Designing a minibinder for dTDP-4-dehydrorhamnose 3,5-epimerase

The target is dTDP-4-dehydrorhamnose 3,5-epimerase from the TACK group of archaea. The site spans several strands and neighboring loops, faced by a 63-residue binder with two helices.

Target sequence: MIFTETPLKDVFVIEIKKLTDERGFFARSWDKKIFEQNKLNSNLVQCNISFNAKKGTIRGMHFQKAPHEESKLVRCVKGSVYEVAVDLRVDSKTYLQWFGITLSSENLKMLYVPEGFALGFQTLEDNTELFYQMSHEYVPQSSNGIRWNDPKLNICWPLTPTIISEKDKQLQFVK

Starting binder: MKTREEKLRIVKFMLEDLKIIAKLLKEELEKPDISEEEREERIKAFEKQAQWKEEAVKELLED

A model of the two together, with the target as the first chain:
């Protein structure tokens, strides 16, 4: 695995190495000891599947409030997404800046996002599926978010949005 | 402190990302039902992202 820190401190793009033969390939997508050695949160508590039928679907921007903050490791297992992390750490030099990257079943890249970030994505293909790991369980009363089209964030989404939940449409703007 | 290889890898990721977004944006802007307001808004957002990435690359390479 290759860990490359993005311009947002503590946010990493993770590349895996495929071991290929006539059957296909094998690749390790997560390793507790390797994450610990790179000082990433290795406390794997929950894993989730997000299936999205329609291209252009947006989910986000989501986070959990203290004391239930989580880190996430995200990969695309089918199709592709534009995955976006937003820095919500008030003392960060990159506060309210964002980093986006395409994750796909073809590129096998992963995005690691620590506590203190909001996370969201737009699907770039129909029938796109994400698999993501969390360092804390989902706690509904700590769930929070920032609207996908917040003018202070000014996220450049690659496509015109097609489906956004009513809950996500009604998220607050950054104060 | 980042190594030269790490810096080049970050630059590569940002350039690949911009190429993908630009291709998708071009396809969206060519749709007949896009309003002039939406067209302008999407172009401005892309320009801001490109500028931010350009500044990030400049800062990265100055080390």
């Amino acid at each position: 695995m290759i860990f490359t820190e993005t311009p947002l401190k503590d946010v990493f793009v993770i590349e895996i190495k495929k071991l290929t033969d006539e059957r296909g390939f094998f690749a390790r997508s997560w390793d507790k000891k390797i994450f610990e050695q790179n000082k990433l949160n290795s406390n794997l508590v929950q894993c989730n599947i997000s299936f999205n039928a329609k291209k252009g679907t947006i989910r986000g921007m989501h986070f959990q409030k203290a004391p239930h903050e989580e880190s996430k490791l995200v990969r695309c297992v089918k199709g592709s997404v534009y995955e976006v992390a937003v820095d919500l750490r008030v003392d960060s030099k990159t506060y309210l800046q964002w980093f986006g990257i395409t994750l796909s079943s073809e590129n096998l890249k992963m995005l690691y996002v620590p506590e203190g970030f909001a996370l969201g994505f737009q699907t770039l293909e129909d029938n796109t599926e994400l698999f993501y790991q969390m360092s804390h369980e989902y706690v509904p009363q700590s769930s929070n978010g920032i609207r996908w089209n917040d003018p202070k964030l000014n996220i450049c989404w690659p496509l015109t949005p097609t489906i956004i939940s009513e809950k996500d449409k009604q998220l607050q703007f950054v104060k | 402190m980042k190594t030269r290889e790490e810096k080049l890898r970050i630059v590569k990721f940002m350039l690949e990302d911009l190429k993908i977004i630009a291709k998708l944006l071009k396809e969206e802007l060519e749709k007949p039902d896009i309003s002039e307001e939406e067209r302008e808004e999407r172009i401005k957002a892309f320009e801001k992202q490109a500028q931010w990435k350009e500044e990030a690359v400049k800062e990265l390479l100055e080390d």

All structures and changes in binding described here are computed, and none has been checked by experiment. Each variant is made from, and compared with, the working design, meaning the best one so far.

What happens with I10S, M14V, R42Y and A45F together? Predicted affinity falls. S10 loses isoleucine's packing against target T4 and P7, and V14 makes no lasting contact. Y42 and F45 both settle against target T160, giving up arginine's hydrogen bonds to the backbone of target W157, P158 and L159 and alanine's contact with target C156. The new packing may not repay these losses.

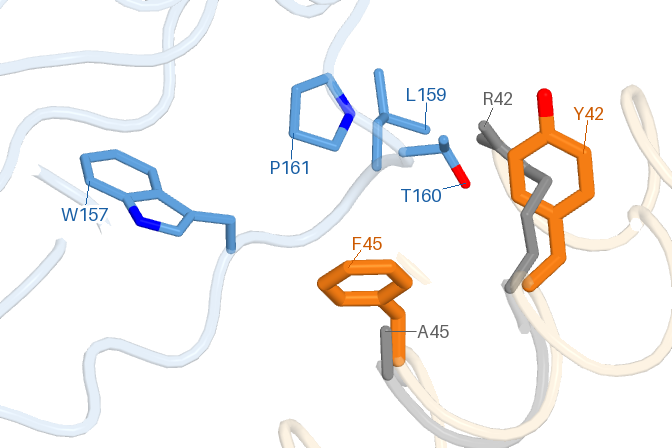
A45F and R42Y near target W157, L159 and T160, with the old binder overlaid on the new pose, old side chains gray, new ones orange and target residues blue. Throughout, dashed lines are the polar contacts of just the one model drawn; the text counts only contacts that most of the models share.

How do D17E, E28R, E38L and A45T fare? Predicted affinity falls sharply, and the binder cannot be placed reliably. Previously, D17 hydrogen-bonds to target Y82 and E28 to target T160, while A45 touches target C156. Lengthening one acid and reversing the other's charge could disrupt those bonds, though neither substitution is isolated.

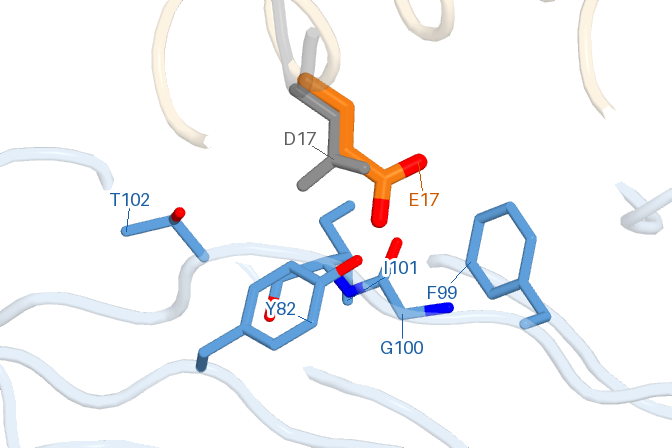
D17E, overlaid on the earlier pose, near target Y82 and T102.

What does F13R do? It brings a large fall in predicted affinity and leaves the binding position uncertain. F13, on the first helix, lies against target T4, V13, E15 and K109. Its ring probably covers their nonpolar portions in a way charged arginine cannot.

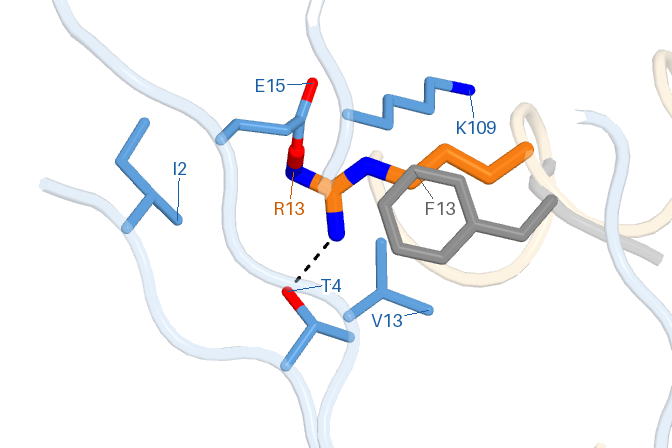
F13R among target T4, V13, E15 and K109.

What about F13A, D17Q, L24Y and E38R? Predicted affinity drops steeply, with no dependable pose. Alanine removes the F13 ring, glutamine alters the partner of target Y82, and tyrosine adds bulk where L24 meets target L124 and L159. Any of these could contribute.

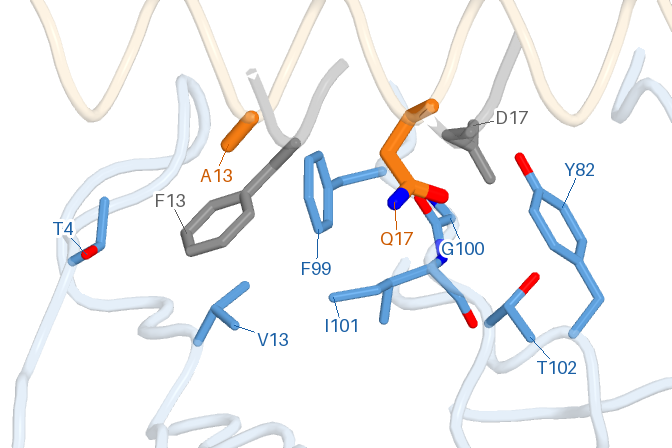
D17Q and F13A near target T4, V13, Y82 and T102.

How does the design respond to E6I, L25I, E28I and K48W? Predicted affinity falls a long way, and no convincing complex emerges. Of the original residues, only E28 engages the target substantially, at L159 and T160. Losing its hydrogen bonds may matter, as may placing bulky tryptophan where K48 grazes target N154.

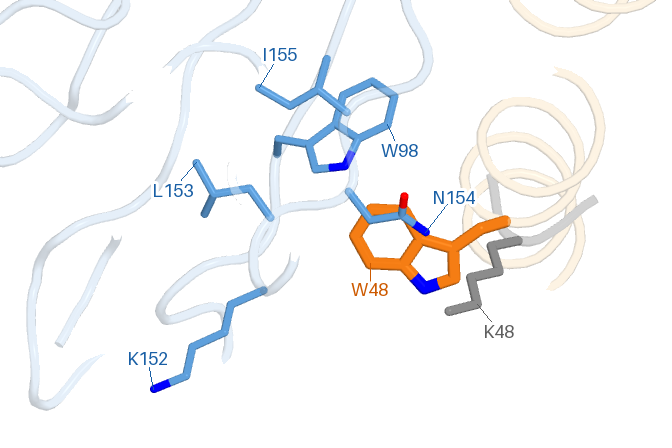
K48W, overlaid on the earlier pose, near target W98 and N154.

What follows from F13D? Predicted affinity falls. Aspartate exchanges the ring's packing for a salt bridge with target K109, while sitting near the like charge of target E15. As with arginine, a charged group seems a poor replacement for the ring, although the salt bridge may soften the loss here.

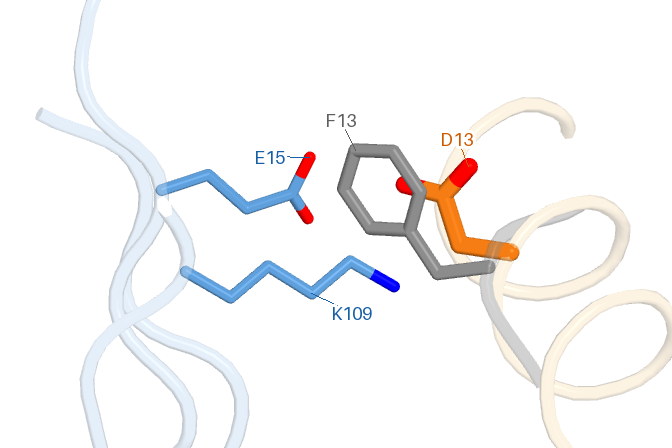
F13D beside target E15 and K109, with the old binder overlaid on the new pose.

What is the effect of D17F? Predicted affinity falls sharply, and the binder's placement becomes unreliable. Phenylalanine cannot make aspartate's hydrogen bond to target Y82, and it may be too large for the space against the target's strands.

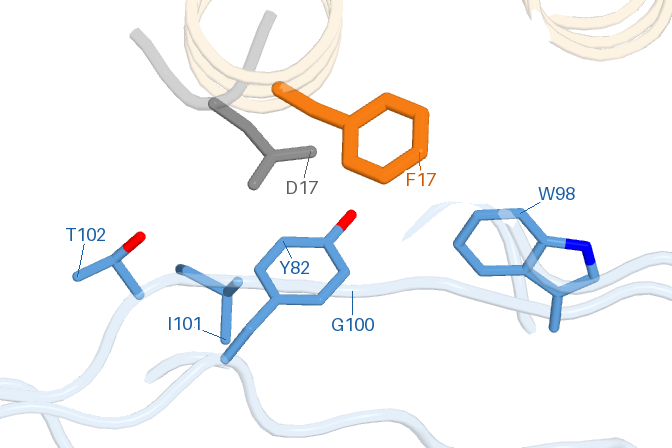
D17F near target Y82, W98 and T102.

Does I10T make a difference? Predicted affinity stays about level. Isoleucine rests on target T4 and P7, whereas threonine rests on target T6 and P7 and hydrogen-bonds to the backbone of target E5. Elsewhere, binder M14 gains packing and Q49 loses its contacts with target Y82 and C156. The exchanges appear to balance, and the starting binder remains the working design.

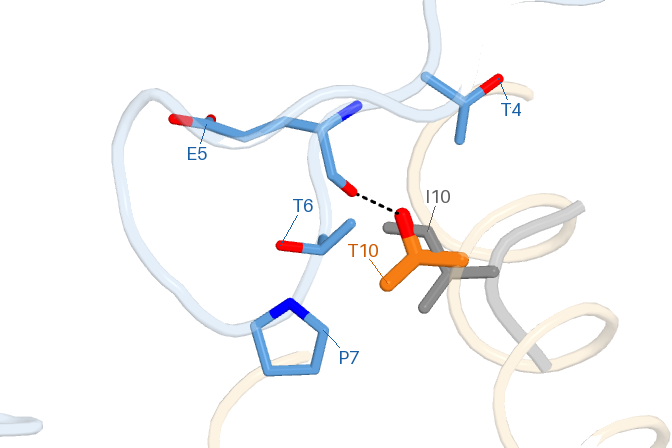
I10T alongside target T4, E5, T6 and P7.

And I20T? There is little change in predicted affinity. Threonine only brushes target T102, where isoleucine packs, suggesting that this contact is modest or offset by small gains elsewhere.

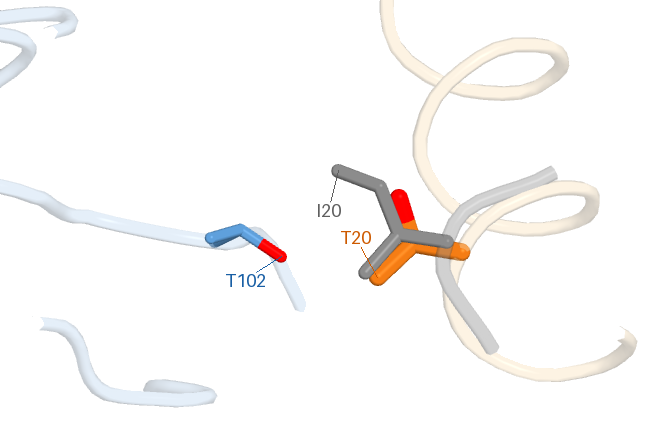
I20T next to target T102.

What comes of W52N? Predicted affinity rises sharply. On the second helix, tryptophan lies against target Q97, while asparagine meets target C156. Binder E27 also gains a salt bridge with target K55. The smaller side chain may let the whole binder seat better, though the contacts alone hardly explain so large a gain. This variant becomes the working design.

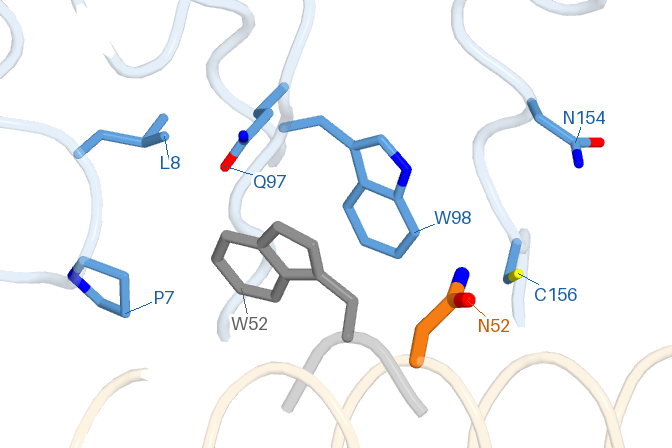
W52N near target Q97, W98, N154 and C156.

How does I20V compare? Predicted affinity is essentially unchanged, and the substitution is not kept. The shorter valine trades packing against target T102 for glancing contact with target T102 and L124. As with threonine, a little less bulk seems tolerable here.

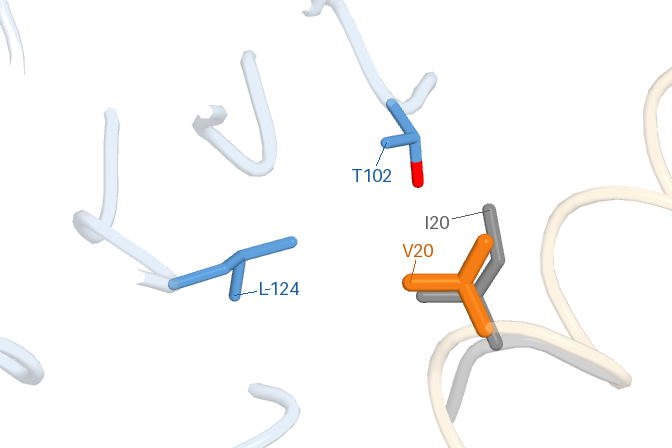
I20V near target T102 and L124.

What do E16L, L24F, E27M and E28R do together? They cause a steep fall in predicted affinity, leaving no trustworthy pose. E16L and E27M remove the acids paired with target K109 and K55, and L24F enlarges a side chain facing target L124 and L159. E28 only skims target L159 in the working design. Lost charge pairing and crowding are both plausible causes.

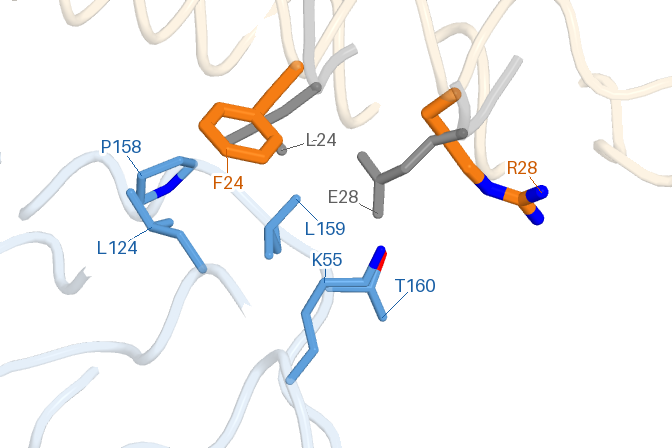
L24F and E28R near target K55, L124, L159 and T160.

Where does Q49A lead? Predicted affinity falls. Glutamine hydrogen-bonds to target Y82 and the backbone of target C156, and also packs against that cysteine, whereas alanine touches only target W98. Glutamine's reach probably helps, but the Y82 bond alone is an unlikely explanation, since I10T loses it at no clear cost.

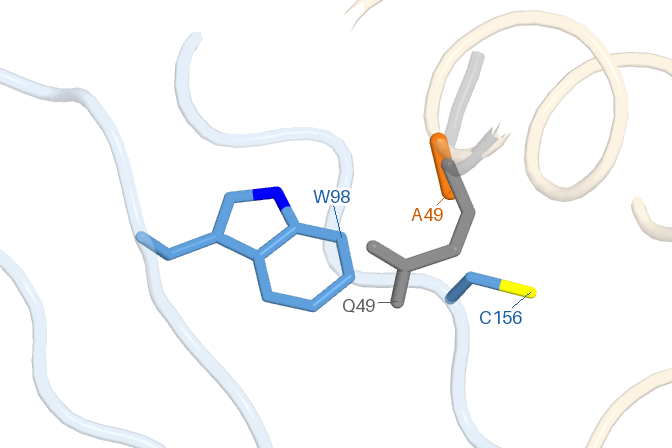
Q49A beside target W98 and C156, with the old binder overlaid on the new pose.

What about E6R, M14Y, F46P and V57I? Predicted affinity rises. Where E6 and M14 make only faint contact, R6 hydrogen-bonds to the backbone of target E5 and T6, and Y14 lies against target F99. P46 just grazes target P158, and position 57 stays out of steady contact. Binder A45 and Q49 also gain packing. The backbone bonds and aromatic contact are plausible contributors, but no substitution can be credited alone. All four enter the working design.

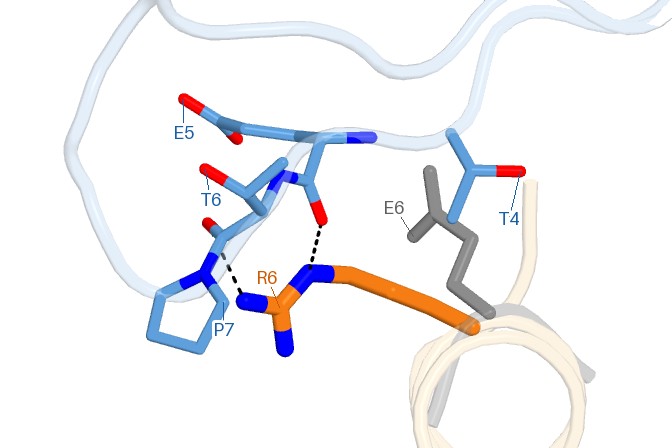
E6R alongside target T4, E5, T6 and P7.

Does K48R change anything? Predicted affinity holds about steady. Lysine and arginine both lean on target C156, presumably through their similar hydrocarbon stems. The working design keeps lysine.

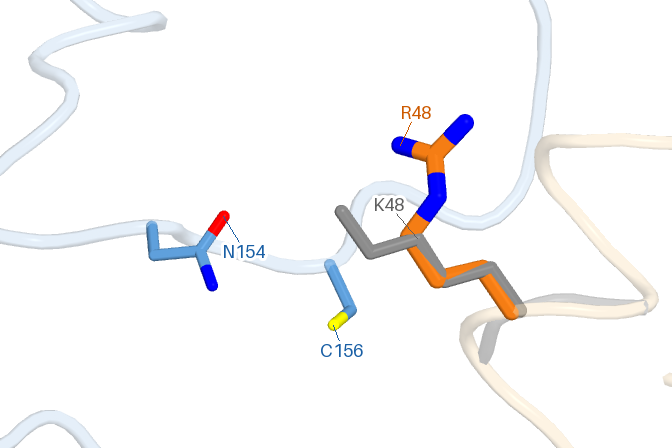
K48R near target N154 and C156.

What happens with R9N? Predicted affinity hardly moves. Arginine touches target I2 and forms a salt bridge with target E15, while asparagine packs against and hydrogen-bonds to target T4. Binder K12 takes over the salt bridge, which may compensate. R9 is retained.

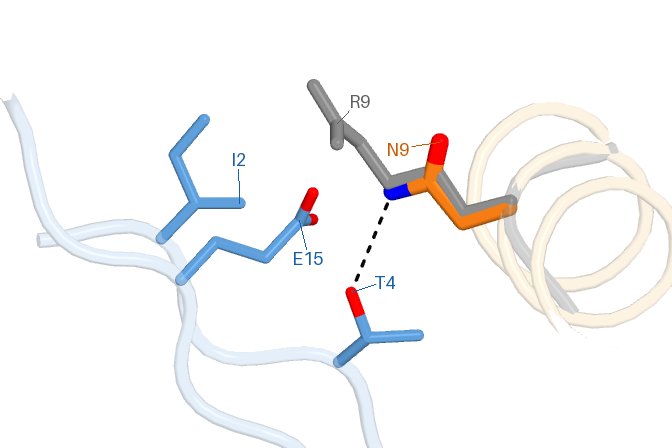
R9N among target I2, T4 and E15.

How does E47I fare? Predicted affinity remains much the same, consistent with neither side chain making sustained contact with the target. It is not carried forward.

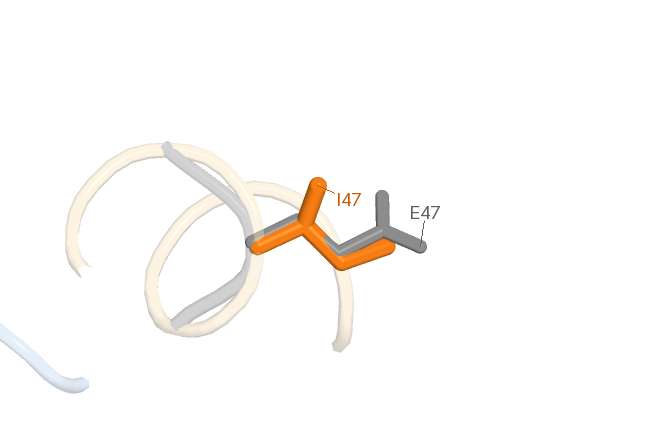
E47I, with no target residue close enough to draw.

What results from F13L, A45V, P46L and Q49R? Predicted affinity falls sharply. L13 keeps contact with target V13, I101 and K109 but loses target T4 and E15. V45 still meets target L159, L46 remains peripheral, and R49 retains glutamine's packing against target Y82, C156 and P158. Elsewhere, binder I10 and L24 lose packing against target T6 and L159, respectively. The missing ring and a shifted fit may both contribute.

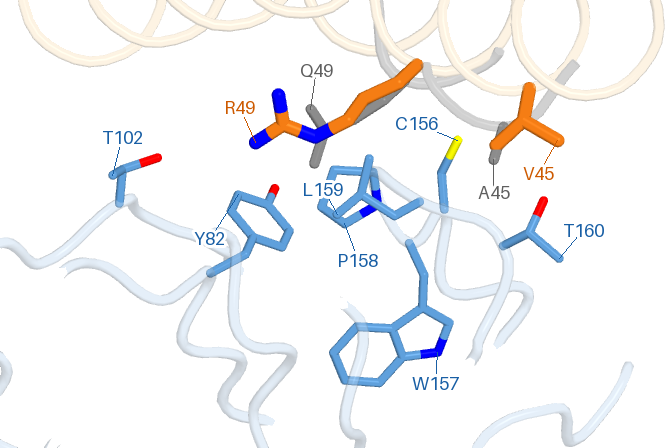
Q49R and A45V near target Y82, C156, P158 and L159.

The best design overall carries E6R, M14Y, F46P, W52N and V57I, with a confidently modeled interface and predicted affinity far above that of the start.

Final binder: MKTRERKLRIVKFYLEDLKIIAKLLKEELEKPDISEEEREERIKAPEKQAQNKEEAIKELLED

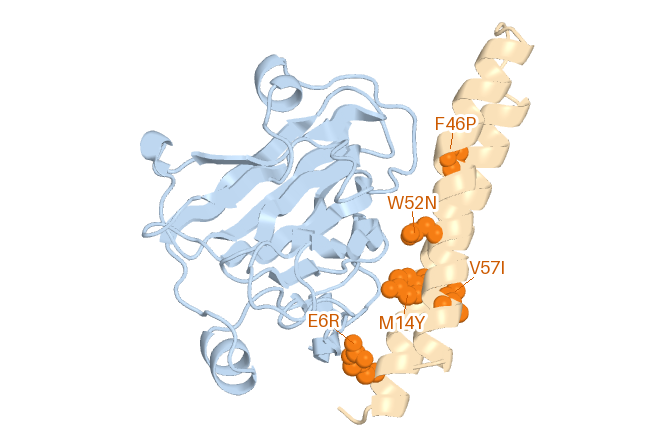
The final complex, with the target pale blue, the binder pale orange and side chains that differ from the start as orange spheres.

On the first helix, the predictions favor phenylalanine at 13, over target V13 and its neighbors, and a short hydrogen-bonding acid at 17, which ends up bonded to target T102. Leucine at 24 covers target L159, and acids at 16 and 27 pair with target K109 and K55. These three residues, like R6 and Y14, are supported only by combined substitutions.

On the second helix, they favor asparagine over tryptophan at 52, beside target W98 and C156, and glutamine at 49, against target Y82, C156 and P158. Binder K53 adds hydrogen bonds to target Y82 and the backbone of target G100. Binder positions 9, 10, 20, 47 and 48 tolerate the single substitutions tried. The predictions argue against charge at 13, a bulky ring at 17 and trimming 49 to alanine.